Client: An arginine on a helix of my target, a DUF3223 domain-containing protein from Pseudomonadota, faces the CDR3 loop of a nanobody design.

The target sequence is: MAKKVTVKSGTVYTTLGAAQAYFDALREGTAIEGKLSDPDRSDVLDIYHRYCQLDSWAGEVKDTVDVVAVWDNRQRGRGQYAQTKTFAVVSESGERSIFSIGKALAKIAV

The starting nanobody is: EVQLVESGGGLVQAGGSLRLSCVASGITSSDDALAWYRQPPGNERDWVATITDDEVNYADSVKGRFTVSRDNAKNTLYLQMNSLEPEDTATYYCWDLRRLIWGQGTLVTVSS

How do they meet?

Consultant: All the structures and binding outcomes we discuss are computed, and none is measured. With each chain numbered sequentially, not by an antibody scheme, that arginine is target Arg50. Binder Leu97 and Arg98 make backbone hydrogen bonds to it, and Leu100 rests against it. From CDR2, the binder reaches target Gln53, Leu54 and Ser56. Each step is compared with the parent sequence, meaning the best design so far.

Client: The first edit is R99K in CDR3, where Arg99 lies against target Val110. What happens?

Consultant: Predicted binding is much weaker, and no reliable pose emerges. Lysine keeps the positive charge, so arginine's length or flat guanidinium group may matter.

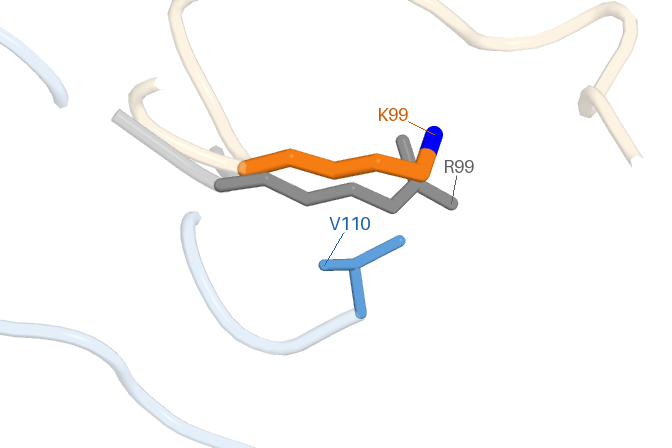
R99K near target Val110, with the old side chain in gray, the new one in orange and target residues in blue. Only one of the repeated predictions is pictured each time, with dashes for its possible hydrogen bonds; the text follows the consensus of the predictions, so the two can differ.

Client: What about R99V, replacing that same contact with Val110?

Consultant: This also gives much weaker predicted binding, with no settled placement. A hydrophobic neighbor apparently isn't enough to make a short, branched side chain suitable here.

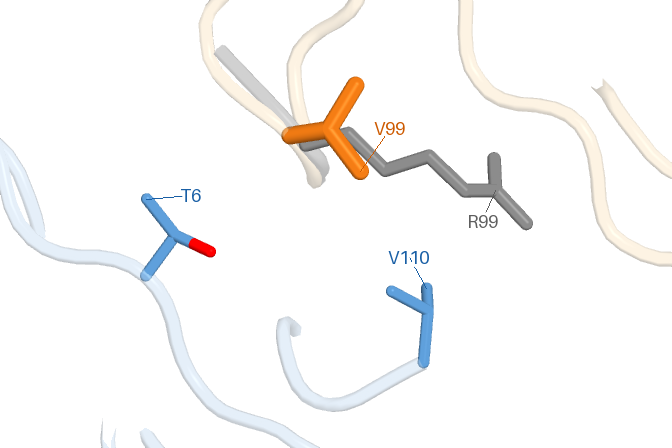
R99V with target Thr6 and Val110.

Client: Besides its backbone bond to Arg50, binder Leu97 touches target Gln53 and Leu54. How does L97F fare?

Consultant: Binding is predicted to be far weaker. There is no dependable complex to inspect, but a rigid ring may be too bulky this close to the helix.

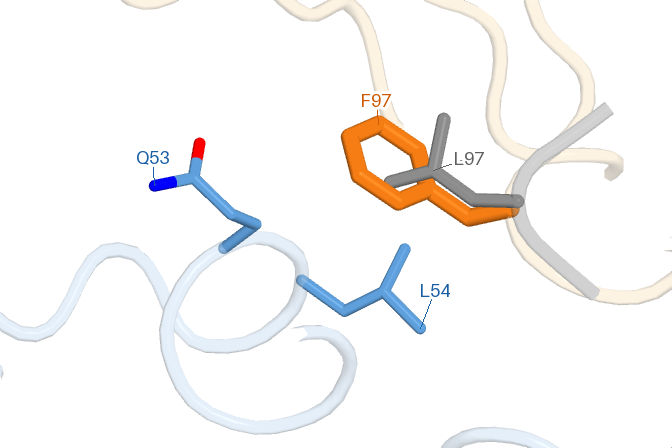
L97F beside target Gln53 and Leu54.

Client: Next is L100W, in CDR3. The leucine sits against target Thr6, Val7 and Arg50.

Consultant: Predicted binding is stronger, and L100W enters the parent sequence. Trp100 lies against target Thr6, Lys8, Asp46 and Arg50 and hydrogen-bonds to Asp46. Elsewhere, binder Tyr37 gains a hydrogen bond to target Gln53, and binder Trp95 meets Arg50. The indole probably suits this spot because it offers both a broad face for long side chains and an NH for the aspartate.

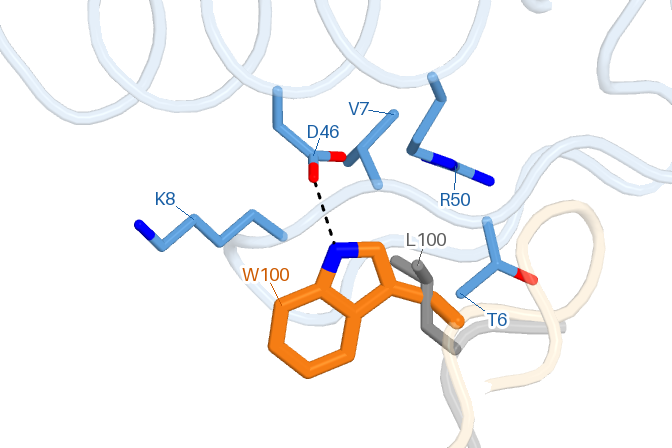
L100W among target Thr6, Val7, Lys8, Asp46 and Arg50.

Client: With Trp100 in place, binder Arg99 still rests on target Val110. What does R99K do now?

Consultant: It weakens predicted binding. Lys99 only grazes target Thr6 and Val110. The complex has a pose this time, but charge alone again seems unable to replace arginine.

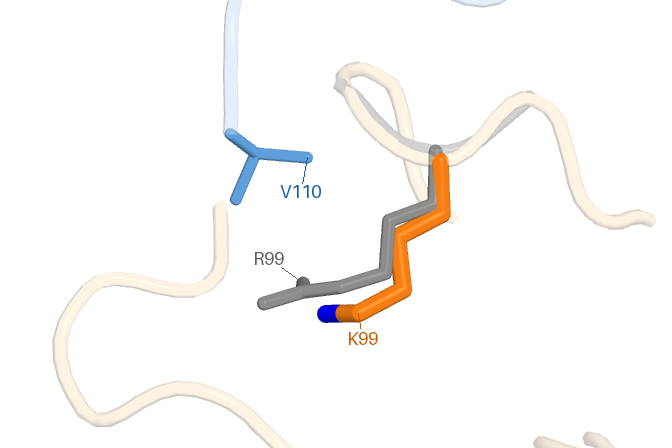
R99K next to target Val110.

Client: Then comes L97I+W100D. Leu97 meets target Arg50, Gln53 and Leu54, while Trp100 covers Thr6, Lys8, Asp46 and Arg50.

Consultant: The pair is predicted to bind much more weakly, and its position on the target is uncertain. Trading the ring for a negative charge near Asp46 is a plausible cause, though this step cannot separate the edits.

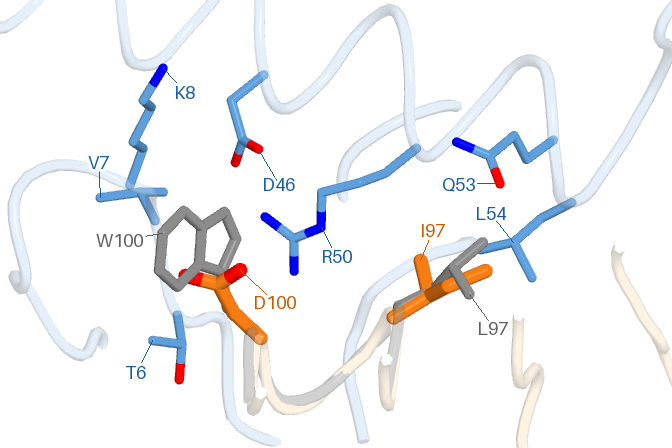
L97I+W100D overlaid on the parent's pose, with target Thr6, Lys8, Asp46, Arg50, Gln53 and Leu54.

Client: And D31G+W100F? Asp31, in CDR1, now only brushes target Lys3 and Val110, and Trp100 has its packing and its bond to Asp46.

Consultant: Much weaker binding is predicted, without a trustworthy pose. Phenylalanine is smaller and lacks the indole NH, while glycine could loosen CDR1. Either or both may be responsible.

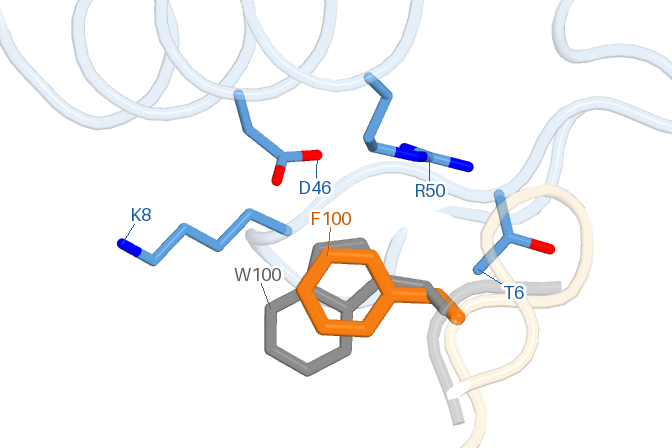
W100F with target Thr6, Lys8, Asp46 and Arg50.

Client: Binder Asn57, in CDR2, has no consistent contact with the target. What comes of N57R?

Consultant: Predicted binding is about the same, so the parent sequence keeps asparagine. Arg57 skims target Cys52, Gln53 and Ser56, probably too lightly to contribute.

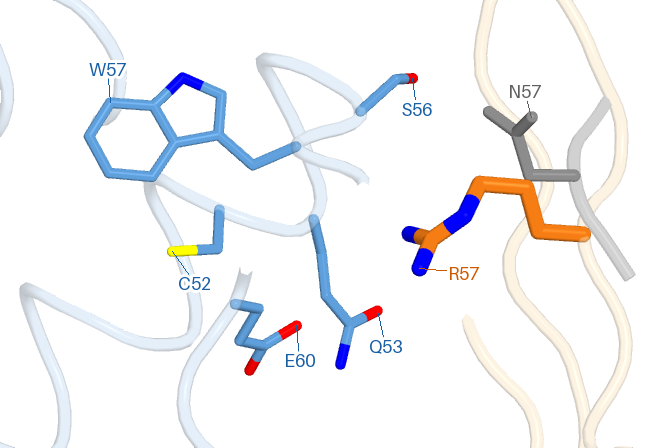
N57R near target Cys52, Gln53, Ser56, Trp57 and Glu60.

Client: What about W100D alone, replacing the ring that lies on target Arg50 and bonds to Asp46?

Consultant: Predicted binding becomes far weaker, and no convincing arrangement appears. This edit is therefore sufficient for a large loss without L97I. Lost packing and repulsion from Asp46 are both likely reasons.

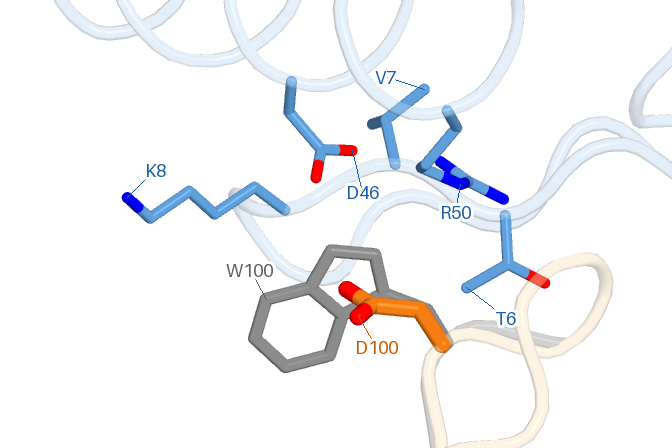
W100D superimposed on the parent's pose, with target Thr6, Val7, Lys8, Asp46 and Arg50.

Client: W100E puts a longer acid in place of the same tryptophan, between target Asp46 and Arg50. How does that go?

Consultant: Again the prediction is much weaker binding. The pose shifts, with Glu100 touching target Thr6 and Arg50 and forming a salt bridge to the arginine, but also sitting near the like charge of Asp46. The salt bridge apparently cannot repay that repulsion and the missing ring.

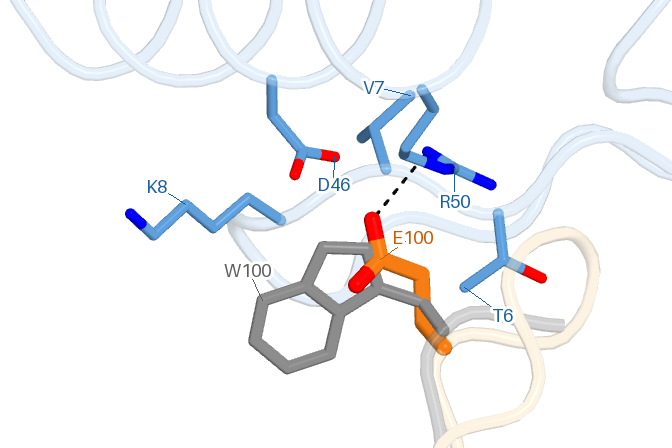
W100E among target Thr6, Val7, Lys8, Asp46 and Arg50.

Client: Next is T52V+L97I. Thr52, in CDR2, touches target Leu54, and Leu97 touches Gln53 and Leu54 while its backbone bonds to Arg50.

Consultant: Predicted binding is much stronger, and both edits join L100W in the parent sequence. Val52 still meets Leu54. Ile97 retains the leucine's contacts and now packs against Arg50 as well. Swapping threonine's hydroxyl for a methyl may suit the nonpolar Leu54, and isoleucine's branching may fit the helix better, but neither edit can be credited separately.

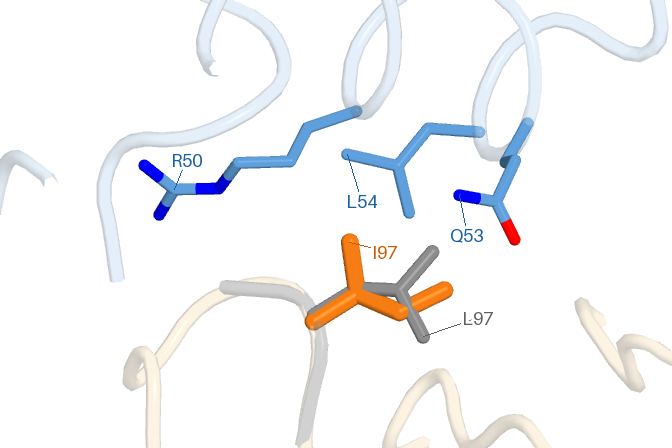
L97I beside target Arg50, Gln53 and Leu54.

Client: In this parent sequence, Trp100 still contacts target Thr6, Lys8, Asp46 and Arg50. What does W100K give?

Consultant: It gives far weaker predicted binding and no well-defined complex. Lysine could in principle pair with Asp46, but it lacks the ring and brings positive charge toward Lys8 and Arg50. Neither charge seems to substitute for the indole.

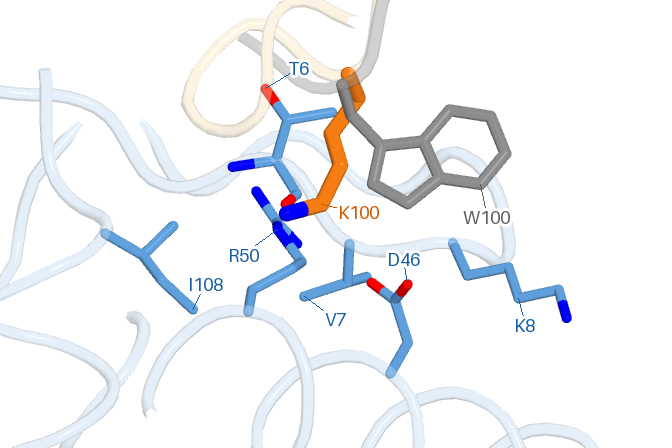
W100K placed on the parent's pose, with target Thr6, Val7, Lys8, Asp46, Arg50 and Ile108.

Client: Consider R98D+R99A. Arg98 lies along target Leu54, Ile108 and Val110, hydrogen-bonds to the Lys107 backbone, and has its backbone bond to Arg50. Arg99 now just grazes Thr6 and Val110.

Consultant: Binding is expected to be much weaker, and the nanobody cannot be placed reliably. Aspartate probably can't span Arg98's contacts or donate a hydrogen bond to Lys107. Earlier edits at position 99 also lose ground, so alanine may share the blame.

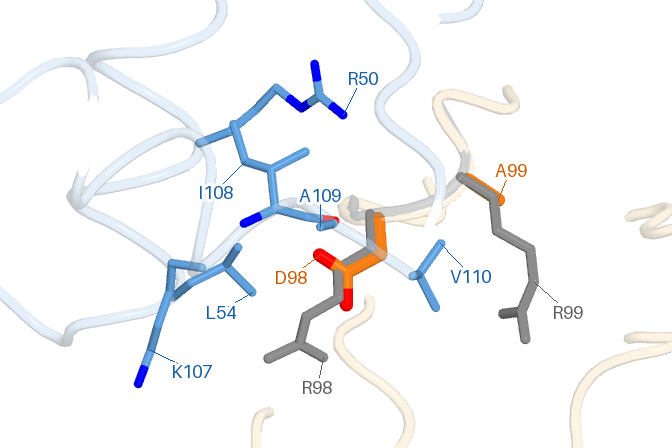
R98D+R99A overlaid on the parent's pose, with target Arg50, Leu54, Lys107, Ile108, Ala109 and Val110.

Client: W100D comes up again, now alongside Val52 and Ile97, with the tryptophan still bonded to target Asp46. What is the result?

Consultant: Here too, predicted binding is far weaker, with no dependable pose. The gains elsewhere do not appear to make the indole dispensable.

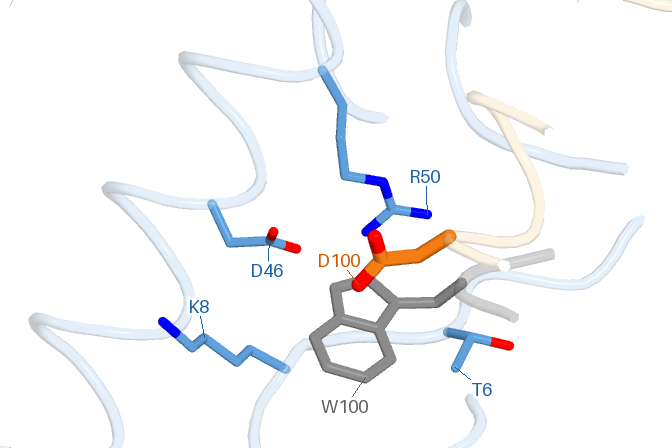
W100D with target Thr6, Lys8, Asp46 and Arg50.

Client: How about I97L+R98M? Ile97 sits on target Arg50, Gln53 and Leu54, and Arg98 reaches across Leu54 to Lys107, Ile108 and Val110.

Consultant: Together they make predicted binding much weaker and leave the pose unresolved. Leucine reverses part of the earlier favorable pair, while methionine is long but lacks arginine's charge and side-chain hydrogen-bond donors. Both could contribute.

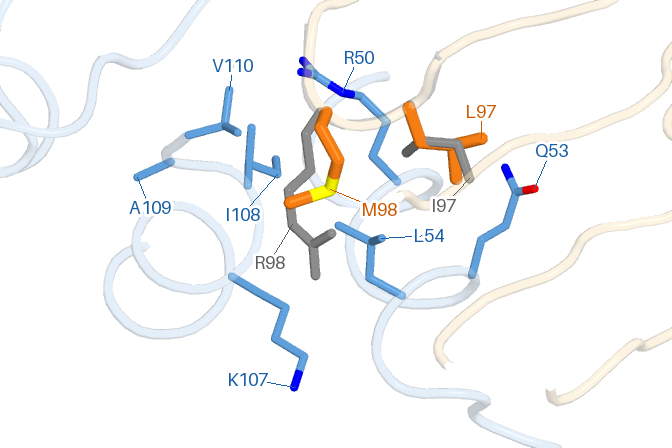
I97L+R98M superimposed on the parent's pose, with target Arg50, Gln53, Leu54 and Lys107 through Val110.

Client: Then there is T50G+R99S. Binder Thr50, in CDR2, hydrogen-bonds to target Gln53, and Arg99 lightly touches Thr6 and Val110.

Consultant: The predicted binding is much weaker. Gly50 loses the Gln53 bond and only brushes target Trp57, while Ser99 keeps the same faint contacts. Binder Arg98 comes off target Ile108, although binder Glu55 gains a hydrogen bond to target Ser56. The losses presumably outweigh that gain, but each edit's share is unknown.

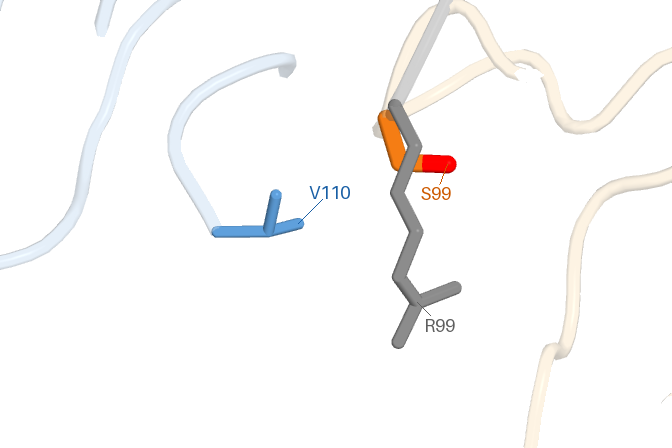
R99S near target Val110.

Client: And T50Y+R98Y? That replaces the threonine bonded to target Gln53 and the arginine spanning Leu54, Lys107, Ile108 and Val110.

Consultant: Far weaker binding is predicted, with no credible placement. Tyrosine might crowd Gln53 from position 50, or fail to follow arginine's flexible path from position 98. The pair does not distinguish these possibilities.

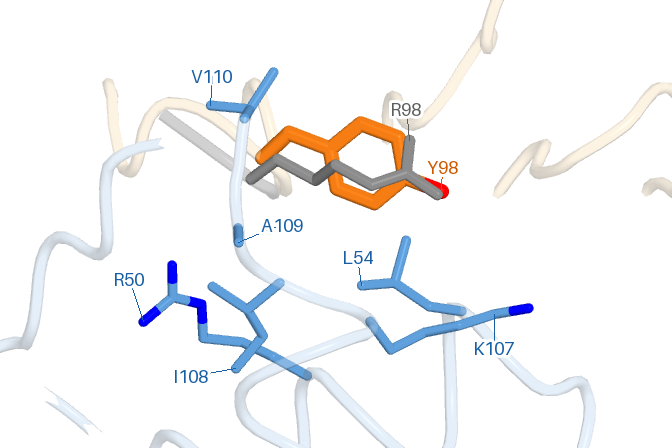
R98Y placed on the parent's pose, with target Arg50, Leu54, Lys107, Ile108, Ala109 and Val110.

Client: Which design comes out best overall?

Consultant: The one carrying T52V+L97I+L100W. Its predicted binding is much stronger than the starting design's, and its interface is modelled with confidence.

Its sequence is: EVQLVESGGGLVQAGGSLRLSCVASGITSSDDALAWYRQPPGNERDWVATIVDDEVNYADSVKGRFTVSRDNAKNTLYLQMNSLEPEDTATYYCWDIRRWIWGQGTLVTVSS

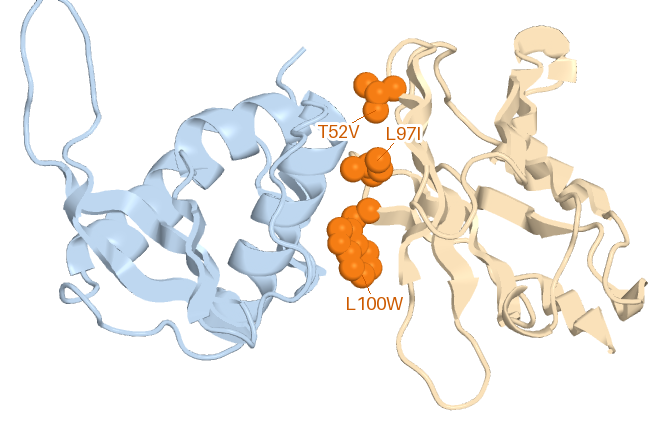
The whole final complex, with the target in pale blue, the binder in pale orange and side chains that differ from the start as orange spheres.

Client: So what does this target want from a binder?

Consultant: The predictions favor a CDR3 fitted closely around target Arg50, with packing from Trp95, Ile97 and Trp100 and backbone hydrogen bonds from positions 97 and 98. Position 100 does best with tryptophan, which combines a broad surface with a donor for target Asp46. Branched aliphatic side chains, Val52 and Ile97, are favored as a pair against target Leu54.

They also favor keeping Arg98, which reaches the target's Lys107 backbone and the nonpolar Ile108 and Val110, and keeping binder Thr50, which joins framework Tyr37 and Trp47 in hydrogen-bonding to target Gln53. The case for Arg98 and Thr50 is less direct, since they change only in paired edits. Arg99 is preferred over lysine or valine, although its light contacts don't explain why.

The changes to avoid are aspartate, glutamate or lysine at binder position 100, phenylalanine at 97, and removal of the CDR3 arginines. Although the site is rich in charged residues, the predictions favor close packing and well-placed hydrogen bonds over added charge.